# Nanobody substitutions at the interface with a GCN5-related N-acetyltransferase

The target was a GCN5-related N-acetyltransferase from Eubacteriales.

Target sequence: MNIKLVHTISVEDYNDLRSGVGWETLENEQAQRGIENTYYLVAAIKDERTIGLTRVISDGGYIALIADVIVNPDYQGQGIGKMLVEDALTFIETHLGKDELMVMVNLMAAKGKEKFYEKCGLRVRPNNEAGAGMCLYFNKK

Starting nanobody, numbered sequentially along the chain: QVQLQESGGGLVQAGGSLRLSCAVSGIDLSLNAMYWYRQAPGKQRELVAIIFPDDSTFYADSAKGRFTISRDNTKNTVYLQMDNLKPEDTAVYYCNAYYKRQDYWGQGTQVTVSS

Modelled complex:
């Protein structure tokens, strides 16, 4: 069984991955705009099926957001999620953090995944230096 | 200019070993992930192994326990040590990098494992 890494994803495959982990699918044009404006995307394909994804959202400046860390449930527990996140972190450091420029990398961990991301080098918030992360949904179904 | 050049392929009997090398120019290995892929006749190119700048690694299931990816930053070279080779490992092996939003590939090196 073979895996390859690619740096784009169709809207259909993106929504299939989202629904496969219980997330709401996105309207096609919204999803397409998000994919097209993604700073860095890496997806794992196995037997012509997209089984994993990680996206980096950034304007090319000092801030990067890691989002859509998804692995198809049938392929979880095989190190694919860690590999995709490490690939994204490497890309961020090389392209945003070149010449030792400071880069702040953020993400919103799914409940229970905090330790996983700490092993990747991220720090949990809140902490002694920073407050909690904050989020708001508009038009949540 | 980014260039990747593989070497070290050849014919080997099943159970044998080979060490592939990928000479890299134009990319700093201490800052970039490097990949090995392979392509058997009539099949799609598939990932074999990844090495990240912190020396952490990923291996495809077909490679786990038999193959080891490594690097030497002073020679700007990536290696794939392949042990206990099987006929199904017969393929062209490619070194790969994704750098500045482009894939770079070497020309490939043929590995042939006879029974």
């Amino acid at each position: 069984m073979n895996i390859k890494l690619v740096h784009t994803i169709s809207v259909e495959d993106y929504n299939d991955l989202r629904s496969g982990v219980g997330w709401e699918t996105l309207e096609n044009e919204q999803a397409q705009r998000g994919i097209e404006n993604t700073y860095y995307l890496v997806a794992a394909i196995k037997d012509e099926r997209t089984i994993g994804l990680t996206r980096v959202i950034s304007d090319g400046g000092y801030i990067a957001l890691i989002a859509d860390v998804i692995v198809n449930p049938d392929y979880q527990g095989q190190g694919i999620g860690k590999m995709l996140v490490e690939d994204a972190l490497t890309f961020i450091e090389t392209h945003l953090g070149k010449d030792e420029l400071m880069v702040m990398v953020n993400l919103m961990a799914a409940k229970g995944k905090e330790k996983f991301y700490e092993k990747c080098g991220l720090r949990v918030r809140p902490n002694n230096e920073a407050g909690a992360g904050m989020c708001l949904y508009f038009n949540k179904k | 200019q980014v260039q990747l050049q593989e070497s070290g392929g050849g014919l080997v009997q099943a159970g044998g070993s080979l060490r592939l090398s990928c000479a890299v120019s134009g990319i700093d290995l201490s800052l970039n992930a490097m990949y090995w892929y392979r392509q058997a006749p009539g099949k799609q190119r598939e990932l074999v192994a990844i090495i990240f700048p912190d020396d952490s690694t990923f291996y495809a299931d077909s490679a786990k326990g038999r193959f080891t990816i490594s690097r030497d930053n002073t020679k700007n070279t990536v290696y794939l040590q392949m042990d206990n080779l099987k006929p199904e490992d017969t393929a062209v092996y490619y070194c790969n990098a994704y750098y500045k939003r482009q894939d770079y590939w070497g020309q490939g090196t043929q590995v042939t494992v006879s029974s």

None of these binders was made or assayed, and all structures and effects on binding are computational predictions.

## CDR2, CDR3 and the aromatic contacts

Round 1 introduced F52Y/S56D into the starting design, and the variant was predicted to bind far more weakly. In CDR2, F52 had rested against E86 and D87 of a target helix, while S56 had formed a hydrogen bond with E86. The variant could not be placed reliably on the target. An aspartate beside this acidic patch may have been repelled, or the added hydroxyl at position 52 may have fitted poorly, but the two effects could not be separated.

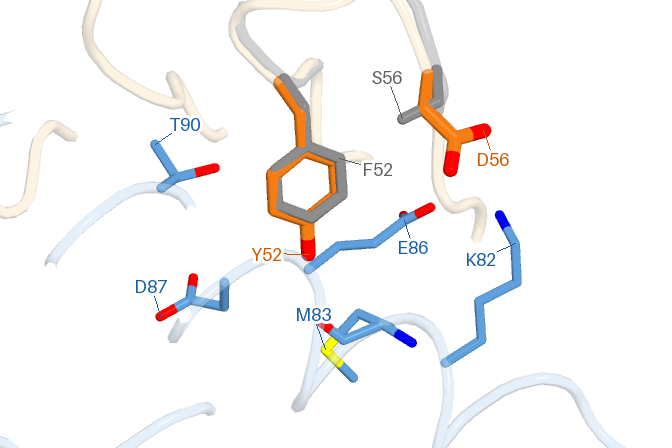
F52Y/S56D laid onto the earlier design's pose near target E86 and D87, with old side chains in gray, new ones in orange and target residues in blue. Dashes in these pictures mark polar contacts in a single prediction; the discussion ignores those that don't recur across predictions.

With K100Y in round 2, the modelled interface deteriorated sharply. K100 of CDR3 had hydrogen-bonded to target H95 through its backbone, and the variant had no dependable binding pose. Tyrosine offers the same backbone groups, so that contact did not explain the loss. The bulky ring may have disturbed the shape of the loop.

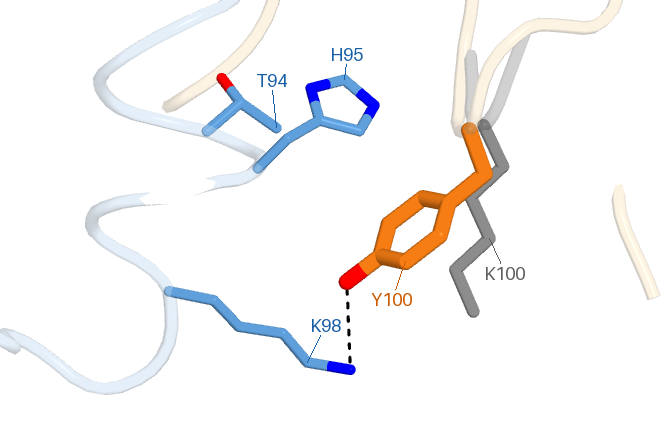
K100Y beside target T94, H95 and K98.

Round 3 tested Y98F, which was predicted to bind much more weakly. Y98 of CDR3 had nestled against target H7, Y40 and F91, whereas the position of the variant on the target was uncertain. Only a hydroxyl had been removed, which suggested that an aromatic ring alone was insufficient here. No hydrogen bond to the target had been identified for that hydroxyl, leaving its role unclear.

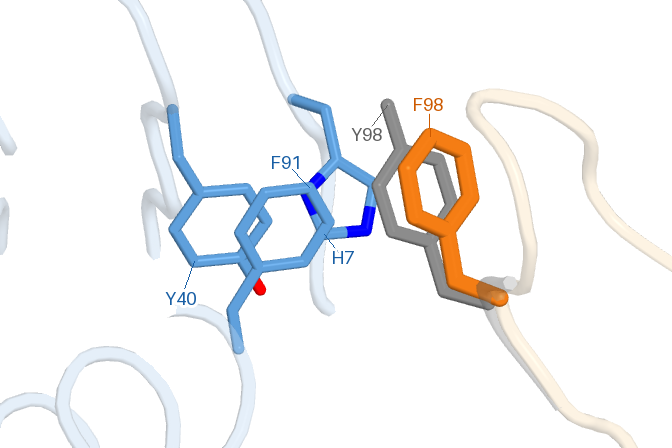
Y98F laid onto the earlier design's pose, with target H7, Y40 and F91.

In round 4, Y35F/F52L caused a large deterioration of the modelled interface. Y35 of CDR1 had lain against target L5 and hydrogen-bonded to D87, a residue also contacted by binder F52. No reliable pose emerged for the variant. Phenylalanine cannot make the side-chain hydrogen bond, and leucine lacks a flat ring to lay over the helix, so either substitution could have loosened the hold around target D87.

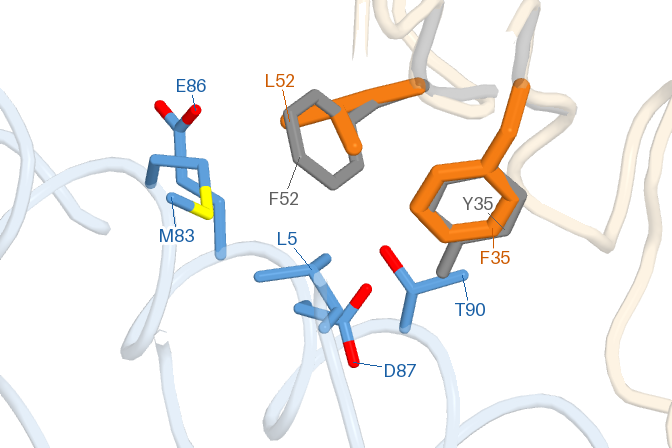
Y35F/F52L laid onto the earlier design's pose, with target L5, E86 and D87.

## CDR1 and the surrounding loop positions

L29V/D103E followed in round 5 and was predicted to weaken binding greatly. L29 of CDR1 had made no consistent contact with the target, and D103 of CDR3 had only grazed target H7. Even so, these conservative substitutions left the binding pose unresolved. The contacts offered little explanation, although one or both residues may have supported the loop conformations.

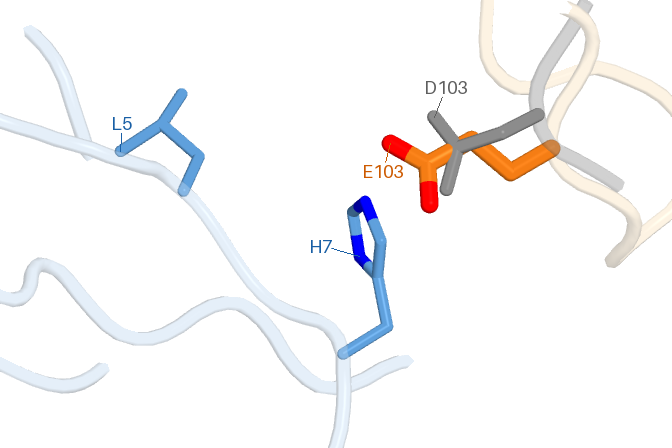
D103E near target L5 and H7.

The modelled interface also deteriorated severely with L31R/F58V in round 6. L31 of CDR1 had used its backbone to hydrogen-bond to target T94, and F58 of CDR2 had lain against target M83. The variant gave no trustworthy arrangement of the two chains. Valine would cover less of the methionine than a phenyl ring, while arginine brought length and charge to position 31. This round alone could not assign the loss to either.

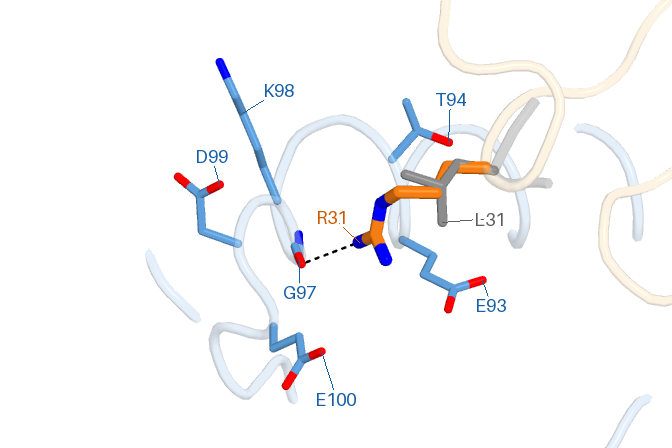
L31R near target E93, T94 and G97.

Round 7 combined Y98F/Y99T, and predicted binding was again far weaker than for the starting design. These adjacent CDR3 tyrosines had covered target H7, Y40 and F91 (from Y98) and T94 (from Y99). The variant could not be positioned with confidence. Since Y98F alone had produced a comparable loss, the result showed only that threonine at position 99 did not rescue it.

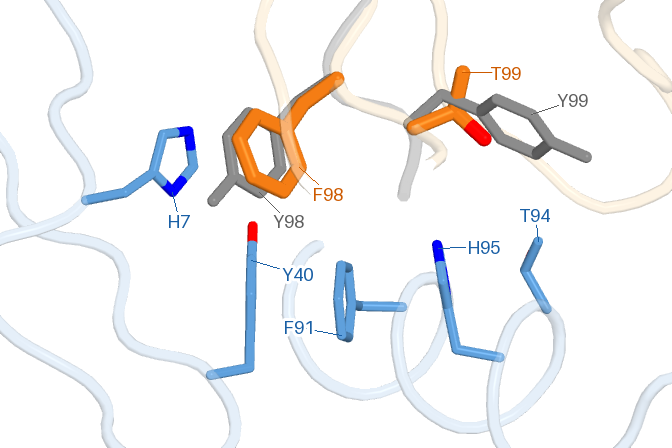
Y98F/Y99T laid onto the earlier design's pose, with target H7, Y40, F91 and T94.

Round 8 applied L31R alone, and the variant was predicted to bind more tightly. R31 kept the backbone hydrogen bond to target T94 and added hydrogen bonds to the backbone of target E93 and G97. These residues lie at the C-terminal end of a helix, where exposed carbonyls suit a long, positively charged donor, and this probably accounted for the gain. The result also pointed to F58V as the likely cause of the loss in round 6. L31R was carried forward in the running best.

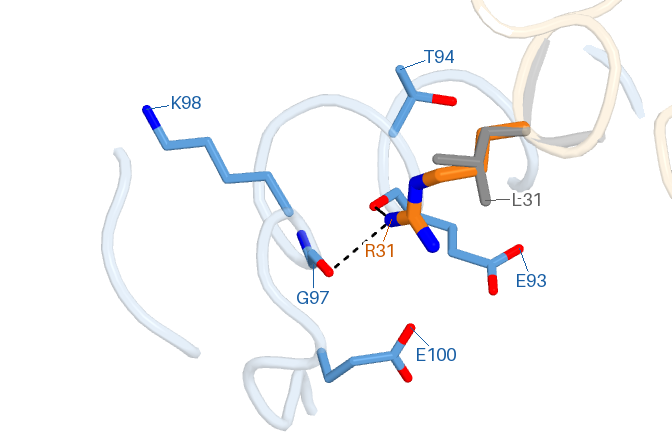
L31R with target E93, T94 and G97.

With S56T in round 9, the modelled interface was essentially unchanged. In the running best, S56 of CDR2 only brushed target E86, and T56 made a similarly marginal contact with target K82. A small hydroxyl-bearing side chain of either kind appeared to be accommodated here. Serine was retained.

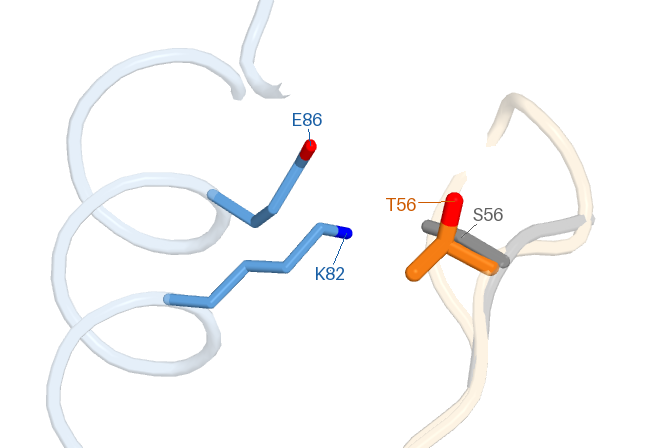
S56T near target K82 and E86.

## Polar contacts of CDR3 and the end of the helix

Round 10 introduced K100E/R101K into CDR3, and the modelled interface improved. E100 made the same backbone hydrogen bond to target H95 as K100 had. K101, like the arginine before it, lay against target Y39 and hydrogen-bonded to its backbone. The unchanged contacts did not explain the gain, and neither substitution could be credited alone. A better charge balance within the loop was one possibility. Both joined L31R in the running best.

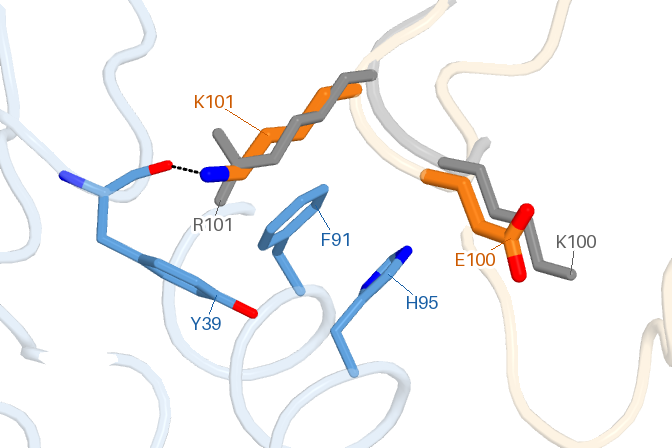
K100E/R101K with target Y39, F91 and H95.

R31Q/S56H, in round 11, was predicted to bind far more weakly than the running best. R31 had reached the backbone of target E93, T94 and G97, whereas Q31 kept only the hydrogen bond from its own backbone to T94. S56 was hydrogen-bonded to target E86 in this running best, and H56 preserved that bond while also leaning against the glutamate. The shorter, neutral glutamine was therefore the more plausible source of the loss, although a cost from histidine could not be excluded.

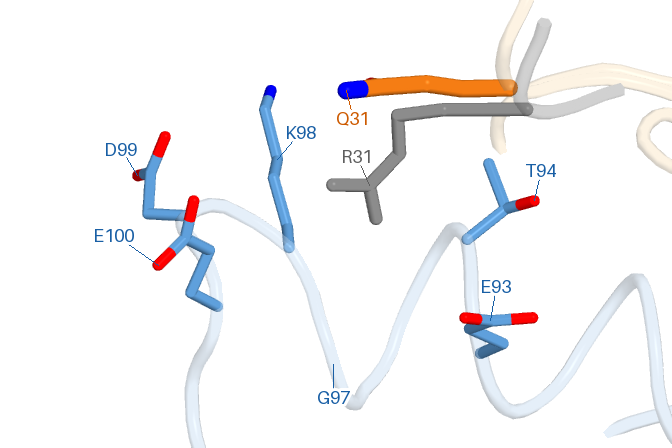
R31Q near target E93, T94 and G97.

## CDR2 and its neighbours along the helix

In round 12, the single substitution F58L made the modelled interface deteriorate steeply. F58 had rested on target M83, and with leucine in its place no convincing pose was found. Leucine is also hydrophobic, so hydrophobicity alone seemed insufficient. Together with the valine variant, this suggested a need for the reach and flat face of an aromatic ring, which pairs well with methionine.

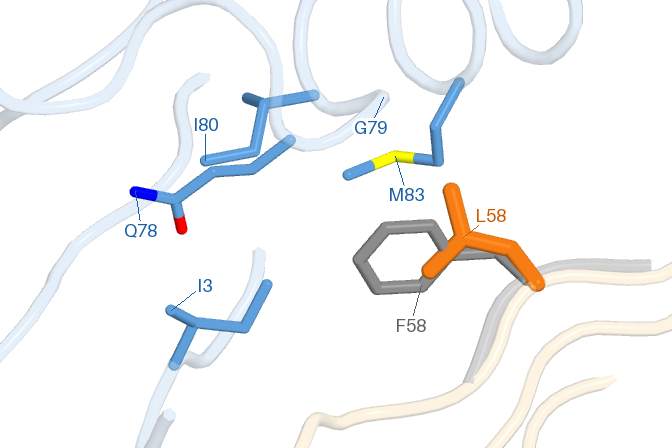
F58L laid onto the earlier design's pose, with target I3, I80 and M83.

Round 13 tested Y35F/F52W, for which much weaker binding was predicted. Binder Y35 had contacted target L5 and hydrogen-bonded to D87, and binder F52 had covered target E86 and D87. The variant had no well-defined pose. As in round 4, the Y35 hydroxyl was missing, which could explain both losses. However, tryptophan may also have been too large for position 52, and neither position was ever varied alone.

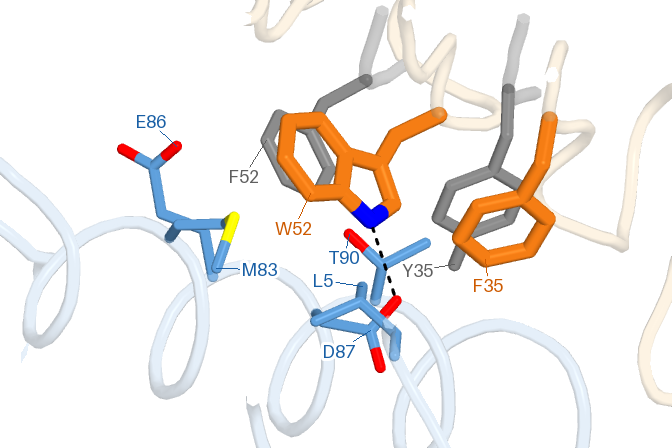
Y35F/F52W with target L5, E86 and D87.

Round 14 brought D28K/D54S, and the resulting design was predicted to bind more tightly. Neither position 28 in CDR1 nor position 54 in CDR2 contacted the target consistently, before or after the substitutions, so direct contacts did not account for the gain. Removing two carboxylates and adding a lysine may have eased longer-range repulsion from the acidic target helix, or altered the conformations the loops preferred. The pair was carried forward, with the individual contributions unknown.

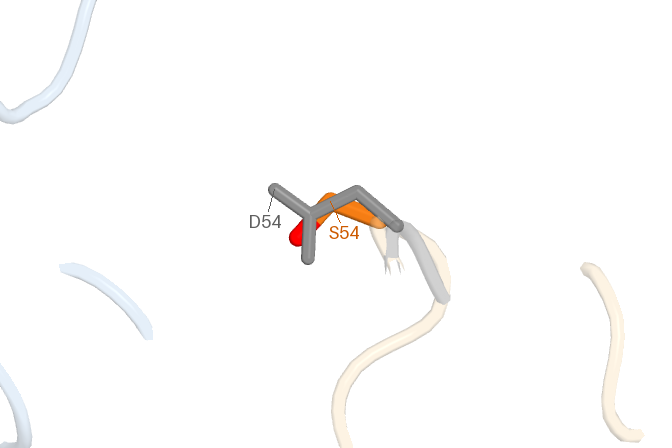
D54S, with no target residue close enough to be drawn.

With F58D/E100K in round 15, the modelled interface deteriorated drastically. F58 had covered target I80 and M83, and binder E100 had hydrogen-bonded through its backbone to target H95. The variant could not be reliably placed. Lysine at position 100 had been compatible with a bound pose in earlier designs, which made a charged aspartate on the hydrophobic patch the likelier cause. The reversion may still have contributed, and the running best was kept.

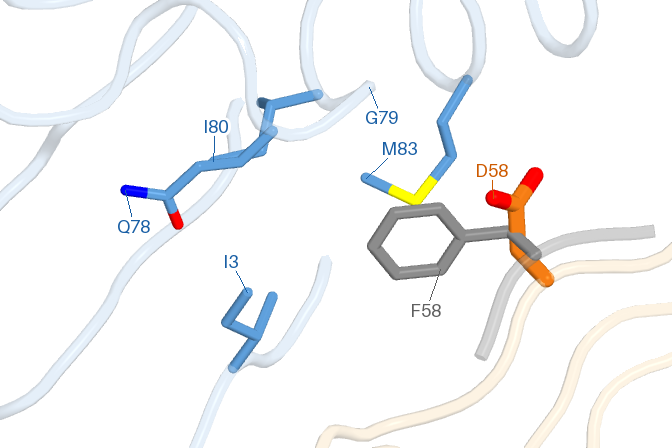
F58D near target I3, I80 and M83.

## The complex and the preferences of the target

The best design overall came from round 14 and carried D28K/L31R/D54S/K100E/R101K. It was predicted to bind far more tightly than the starting nanobody, and its interface was modelled with confidence.

Final sequence: QVQLQESGGGLVQAGGSLRLSCAVSGIKLSRNAMYWYRQAPGKQRELVAIIFPSDSTFYADSAKGRFTISRDNTKNTVYLQMDNLKPEDTAVYYCNAYYEKQDYWGQGTQVTVSS

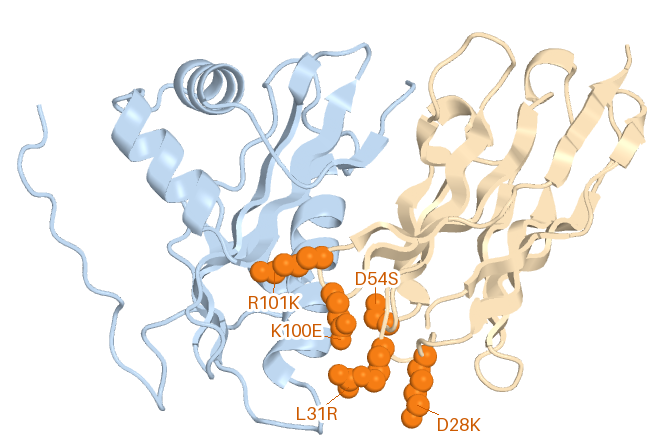
The whole final complex, with the target in pale blue, the binder in pale orange and side chains that differ from the start as orange spheres.

The predictions favored a binder that kept its aromatic surface and gained hydrogen bonds at the edge. Support was clearest for phenylalanine at binder position 58, over target I80 and M83, for tyrosine at 98, against target H7, Y40 and F91, and for arginine at 31, beside the backbone around target E93. Binder Y35 and F52, which met at target D87, and Y99, against target T94 and H95, also appeared worth keeping, although each was changed only in combination.

Position 56 accepted serine or threonine. The binder pairs E100/K101, at target H95 and Y39, and K28/S54, away from direct contact, were favored as pairs. The rest of the interface was never varied: framework residues Y37, E46, L47 and D61 held target residues M1 to L5, while I50 and P53 of CDR2 lay against target M83 and T90.

The predictions argued against an aliphatic or acidic side chain at binder position 58, loss of the hydroxyl at 98 and tyrosine at 100. Less directly, they disfavored glutamine at 31, loss of the hydroxyl at 35, aspartate beside target E86, and the seemingly mild pair L29V/D103E.